Side-chain replacements in a minibinder against a DUF615 domain-containing protein

The target was a DUF615 domain-containing protein from Gammaproteobacteria.

Target sequence: MNELKPSKSAKKRKYIALQKLGEKIIDLKQSDIDRLPLEENLRDAILEAKQIKSHNALRRQKQYIGKLMRFIDAELIDNELNKLSN

Starting binder sequence: MTRAQKRELRRRLRRALRGVFRAVAYVERQNPEGGLEADGTASDLEDIAVAIALVLDKLNRMLQ

Predicted starting complex, target first:
Amino acid sequence: MNELKPSKSAKKRKYIALQKLGEKIIDLKQSDIDRLPLEENLRDAILEAKQIKSHNALRRQKQYIGKLMRFIDAELIDNELNKLSN
Amino acid sequence: MTRAQKRELRRRLRRALRGVFRAVAYVERQNPEGGLEADGTASDLEDIAVAIALVLDKLNRMLQ
């Protein structure tokens, strides 16, 4: 049985995109973040990232958020982000 | 599980999650320049934090 499996490059690109999406959300104003359908722990992680002053701590928090982003409905989030632009 | 049991587990897992983040903070404070072992340990701890967070998400959905 040959199962479909994404290439290592495709998987890496997906995770990089999810990392960037998470970072984009961190940079939104809070009122926009409040409108996104985020689970509590991802929402809390993003809120904490906005408060971090240390560059090293912020980088680590962004890595954690990026890992959480792998478990969200990214298409739903992208759709909601597009609505904020309008 | 009863609703009370789910709320108690959620409280316990939130405490555990904070403990994992305190452990990450300790590793980074003791290793400000990082390094293969320190970065790998912090990454492993973050994977544990993600697993806890996913269970917390599940509990939150059950308690809605």

All structures and binding outcomes here were computed predictions, and none was measured in an experiment.

Step 1 made two replacements in the binder's second helix, A42D and D57Q, and the calculation strongly disfavored the pair. Where A42 had only grazed target R60, D42 lay against it and formed a salt bridge. Q57 removed the like-charge pairing of D57 with target E39, but gave up a hydrogen bond to target N41, and binder R61 lost its salt bridge to target E39. The losses around position 57 may have outweighed the new bridge, although neither replacement was tested alone. The starting sequence remained the working design.

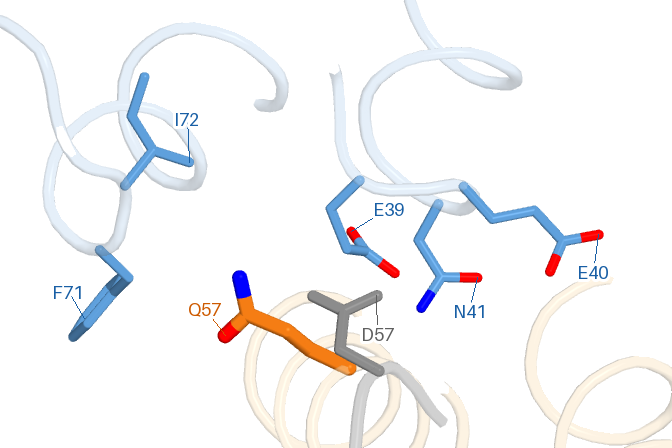
D57Q near target E39, E40 and N41, with the old side chain in gray, the new one in orange and target residues in blue. Each close-up shows one of several predicted models, with close polar atoms joined by dashes; some don't hold up in repeat predictions, and the text doesn't count them.

Step 2 tried S43Q, also in the second helix, and the modelled interface deteriorated sharply. S43 had hydrogen-bonded to target K67 through both backbone and side chain. The variant could not be placed reliably on the target, so its contacts were unknown. Glutamine may simply have been too long to reproduce the close approach of serine.

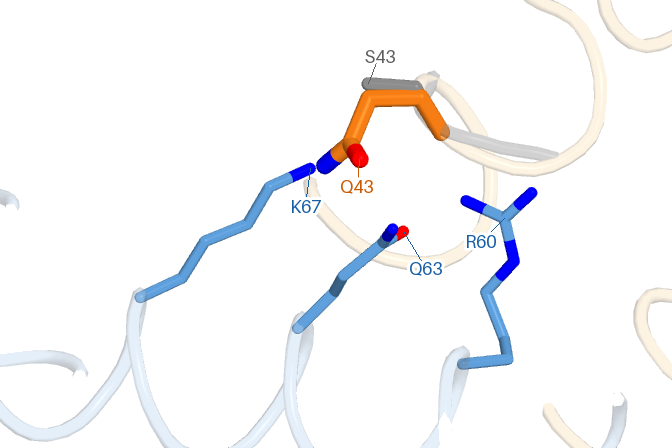
S43Q overlaid on the earlier design's pose, with target R60, Q63 and K67.

In step 3, A49V was expected to reduce affinity greatly. A49, in the middle of the second helix, had rested against target Y64, and with valine there was no dependable binding pose. A plausible reading was that a methyl group fitted beside the aromatic ring while a branched side chain crowded it.

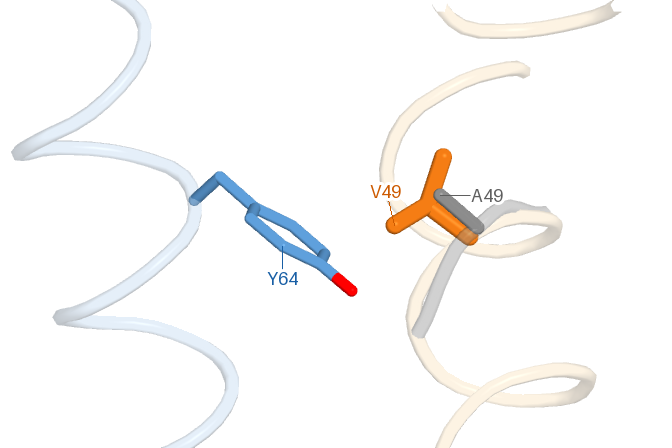
A49V superimposed on the earlier design's pose, beside target Y64.

Step 4 combined L17K in the first helix with L56V in the second, and the modelled interface improved. L17 had only skimmed target N41 and Y64, whereas K17 donated a hydrogen bond to N41. The shorter V56 largely withdrew from target N41, where L56 had packed, and binder D57 now settled against that residue. Either the new polar contact or reduced crowding around the asparagine could have helped. Both replacements entered the working design.

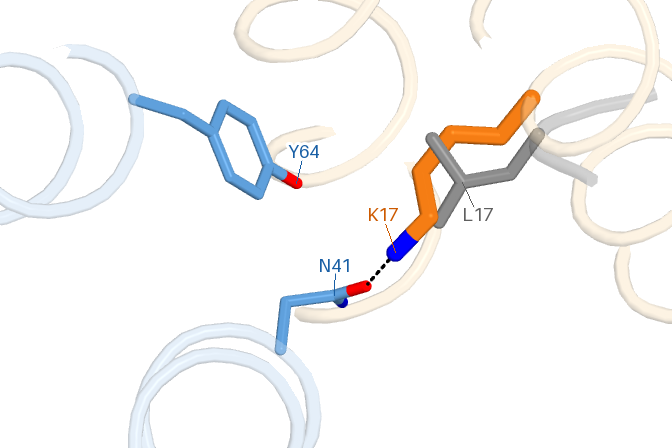
L17K with target N41 and Y64.

Step 5 put the leucine back with K17L, and the calculation showed no real preference. The hydrogen bond from position 17 to target N41 disappeared, as did the packing of binder D57 against N41. Because this variant still carried V56, it suggested that L56V accounted for more of the previous gain than the lysine's hydrogen bond did. The working design kept K17.

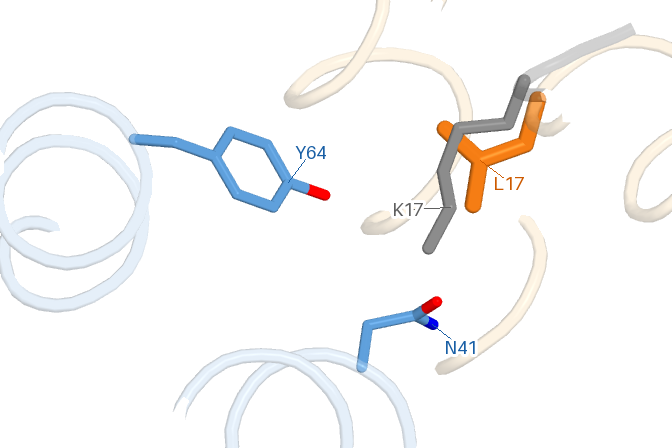
K17L with target N41 and Y64.

With L54W in step 6, the modelled interface deteriorated severely. L54, on the second helix, had made a hydrophobic contact with target F71, and the tryptophan variant gave no trustworthy arrangement of the complex. Although aromatic rings often pair well, the indole was probably too bulky for the space that leucine occupied.

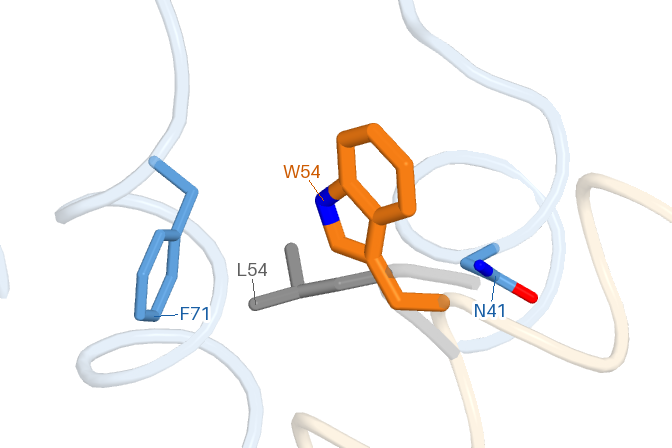
L54W alongside target N41 and F71.

Step 7 introduced N60G near the end of the second helix and was disfavored by the calculation. N60 had hydrogen-bonded to target E40, while glycine made no lasting contact. A salt bridge appeared between binder R10 and target E40, but evidently did not compensate. Glycine also tends to loosen helices, which may have added to the cost.

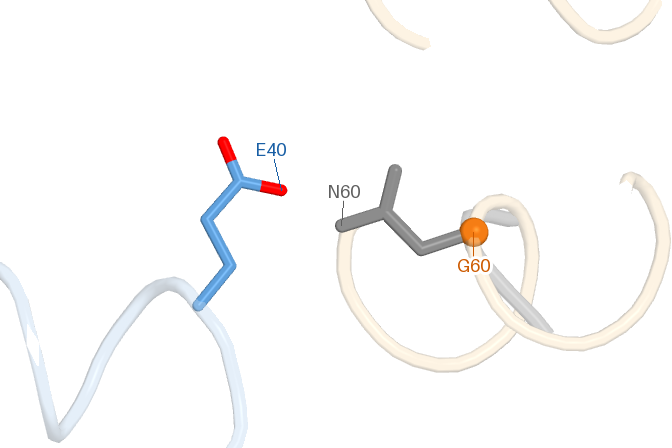
N60G next to target E40.

Step 8, D39E near the start of the binder's second helix, was expected to enhance affinity. D39 had made no persistent contact with the target, but the glutamate formed a salt bridge with target R60. The charge was unchanged, so the likely benefit was reach, with an extra methylene carrying the carboxylate to the arginine. Binder E39, distinct from the target's own E39, joined the working design.

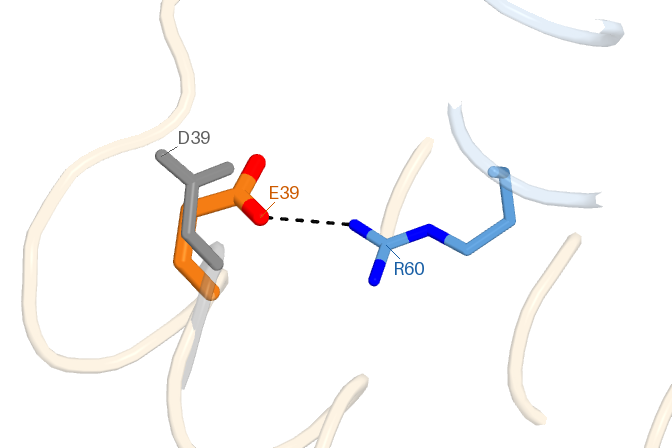
The binder's D39E replacement with target R60.

Step 9 tested A53N, which the calculation heavily disfavored. A53, in the second helix, had sat against target N41 and made a backbone hydrogen bond with it. No reliable pose emerged for the variant. Backbone contact implies a close approach, so there was probably little room for a larger side chain, even one capable of hydrogen bonding.

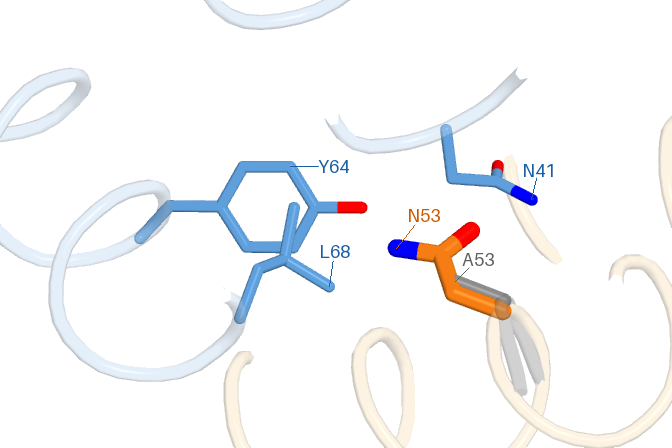
A53N overlaid on the earlier design's pose, with target N41, Y64 and L68.

Step 10 paired K17S with E39Q in the binder, and a large reduction in affinity was expected. K17 had hydrogen-bonded to target N41 and binder E39 had formed a salt bridge with target R60, but the variant's placement was too uncertain to read contacts from. Serine has less reach and glutamine has no charge. Still, earlier designs with L17 or D39 had managed without those interactions, so the contacts did not fully explain the size of the drop.

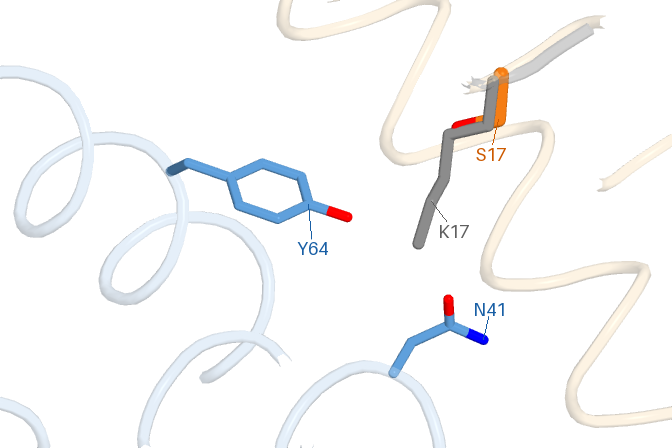
K17S placed on the earlier design's pose, near target N41 and Y64.

In step 11, A49L and L54V went in together, and the modelled interface deteriorated markedly. L49 pressed against target Y64, which A49 touched only lightly in the working design, and V54 still met target F71. Elsewhere, packing was lost between binder F21 and target Y64, binder E46 and target K67, and binder D57 and target N41. The larger residue at 49 may have wedged the surfaces apart, in line with A49V, but its effect could not be separated from that of shortening residue 54.

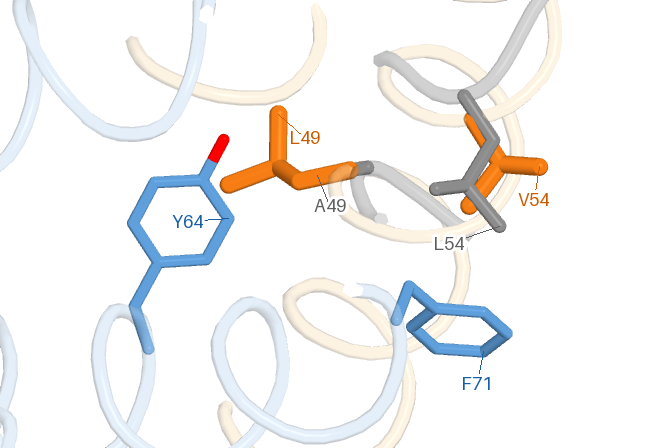
A49L and L54V with target Y64 and F71.

Step 12 made the replacement E46L in the second helix, and the calculation favored it. E46 had both packed against and formed salt bridges with target R60 and K67. Leucine gave up the bridges, kept the packing and extended it to target Q63. Binder K17 also gained a hydrogen bond to target Y64, binder E39 a salt bridge to target R59, and binder D47 packing against target K67, while binder S43 lost its backbone hydrogen bond to K67.

Arginine and lysine have long hydrocarbon stems beneath their charged tips. Leucine probably suited those stems, while binder E28, E39 and D47 continued to satisfy the charges. L46 was carried into the working design.

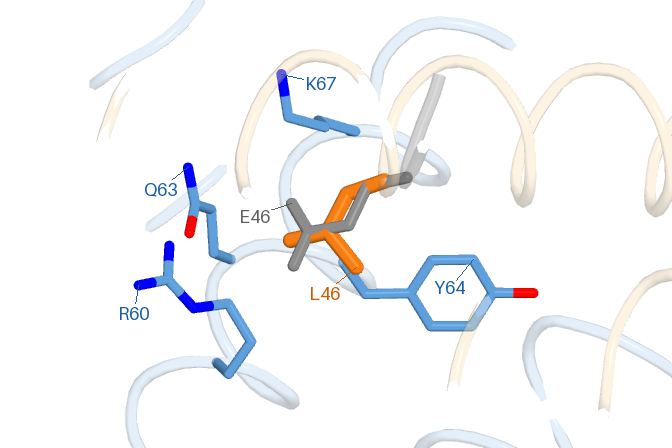
E46L among target R60, Q63, Y64 and K67.

Step 13 combined L46F with A53G and was expected to reduce affinity substantially. F46 still lay against target R60 and K67 but exchanged Q63 for Y64, and G53 retained only a glancing contact with target N41, without the backbone hydrogen bond. Also gone were the hydrogen bond from binder K17 to target Y64, the packing of binder V24 against target R60, and the bridge from binder E39 to target R59. The ring may have shifted the binder, the glycine may have loosened it, or both.

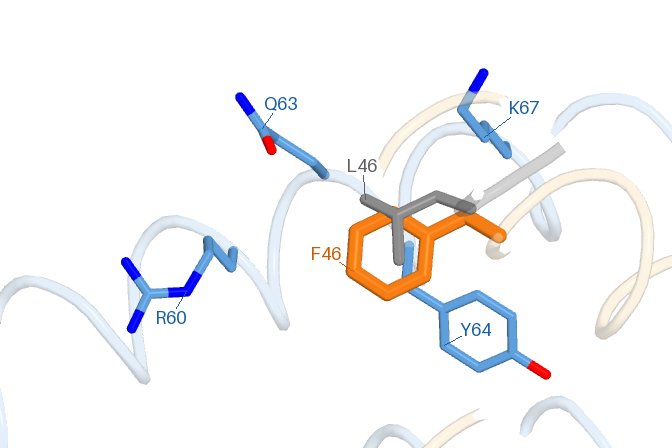
L46F among target R60, Q63, Y64 and K67.

Step 14, L54F, was disfavored by the calculation. Phenylalanine kept the contact with target F71 and added target L68, but polar interactions suffered. Binder R14 lost its salt bridge to target E40, binder K17 its hydrogen bond to target N41, and binder E39 its bridge to target R59. Binder D57 also came close to the like-charged target E40. As with tryptophan, though less severely, extra bulk seemed to disturb how the binder sat.

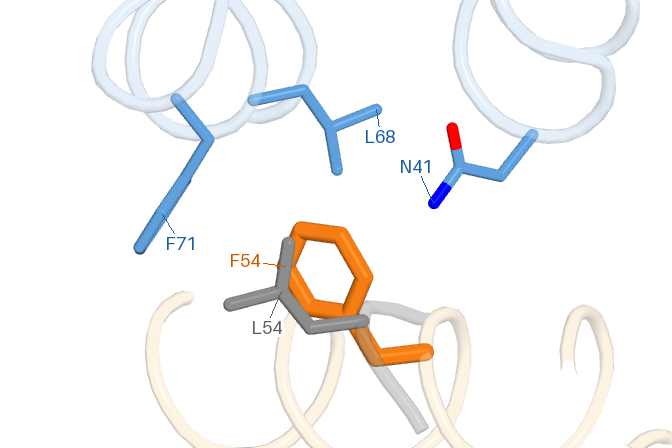
L54F with target N41, L68 and F71.

Step 15 removed a side chain from the first helix with F21G, and predicted affinity stayed about the same. F21 had leaned on target Y64, whereas glycine made no consistent contact, and binder K17 lost its hydrogen bond to target N41. Binder L46 now packed against Y64, which may have made up for the missing ring. The working design retained F21.

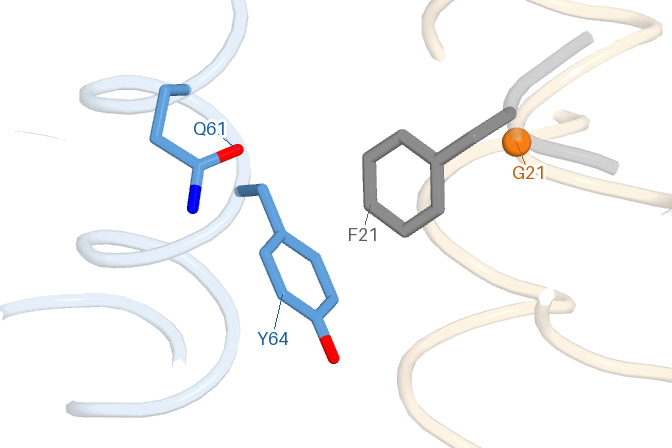
F21G near target Q61 and Y64.

In step 16, V24A in the first helix was neither favored nor disfavored by the calculation. Alanine only brushed target R60, against which valine had packed, and the bridge from binder E39 to target R59 was lost. However, binder F21 gained contact with target R60 and Q61, and binder A25 with R60, so neighbors appeared able to fill in. V24 stayed in the working design.

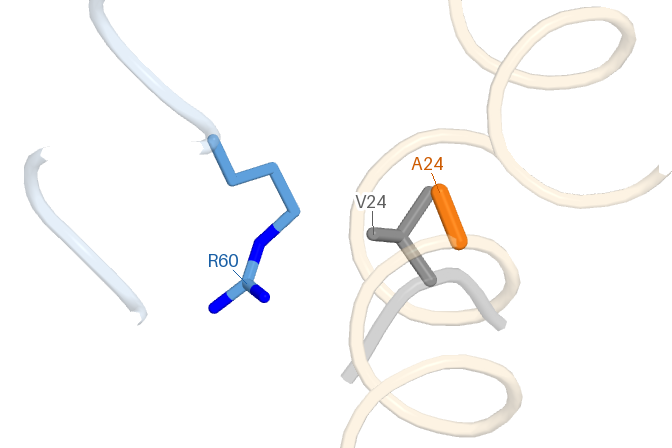
V24A beside target R60.

Step 17 lengthened an acidic side chain with D57E, and the modelled interface deteriorated. E57 remained against the like-charged target E39 but lacked the packing and hydrogen bond that D57 had made with target N41. Binder K17 also lost its bond to N41, and binder L46 its contact with target Q63. Since Q57 had likewise failed to bond to N41, the shorter aspartate seemed to have the geometry for this spot.

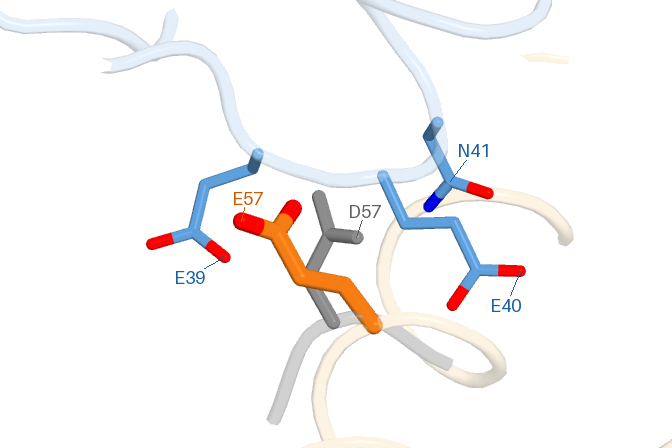
D57E with target E39, E40 and N41.

Step 18 tried L46H, and the calculation strongly disfavored it. Leucine had nestled against target R60, Q63 and K67, while the histidine variant had no convincing pose. A rigid, polar imidazole presumably offered neither the hydrophobic fit of leucine nor the negative charge of glutamate.

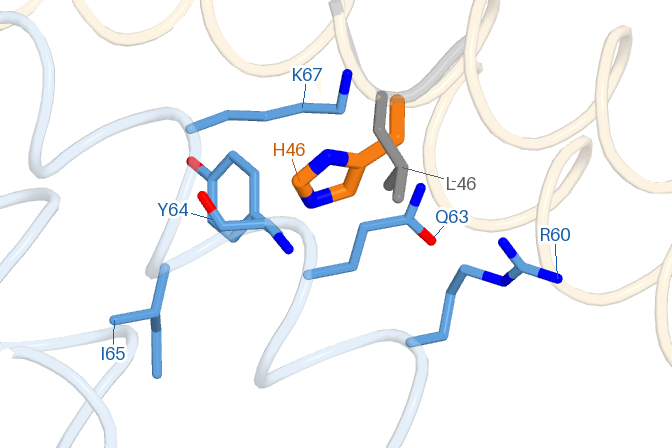
L46H superimposed on the earlier design's pose, with target R60, Q63, Y64 and K67.

The best design overall was the working design from step 12, which carried L17K, D39E, E46L and L56V. The calculation strongly favored it over the start and placed it confidently on the target.

Final binder sequence: MTRAQKRELRRRLRRAKRGVFRAVAYVERQNPEGGLEAEGTASDLLDIAVAIALVVDKLNRMLQ

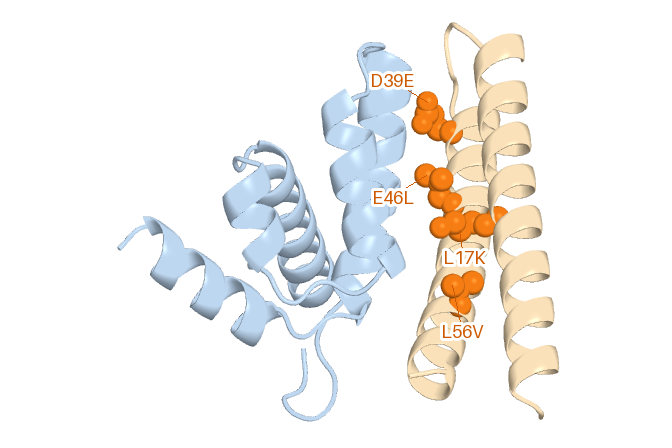
The whole final complex, with the target in pale blue, the binder in pale orange and side chains that differ from the start as orange spheres.

Against this target, the predictions favored a second helix with a closely fitted nonpolar face. That meant leucine at binder position 46 against target R60, Q63 and K67, alanine at 49 and 53 facing target Y64 and N41, and leucine at 54 against target F71. Binder V50, which was never varied, lay among target Y64, K67, L68 and F71.

Around that face, they favored polar side chains of suitable length and charge. On the binder, these were glutamate at 39 for target R59 and R60, serine at 43 for target K67, aspartate at 57 for target N41, and asparagine at 60 for target E40. Untested salt bridges linked binder E28 and D47 to target R60 and K67, and binder R14 and R61 to target E40 and E39. Valine appeared preferable to leucine at binder position 56, while the first helix was more forgiving, accepting K17L, F21G and V24A individually.

The replacements to avoid, according to the predictions, were larger side chains at binder positions 43, 49, 53 and 57, aromatic rings at 54, histidine at 46 and glycine at 60. Phenylalanine at 46 with glycine at 53, and serine at 17 with glutamine at 39, were also disfavored, though each was tested only as a pair.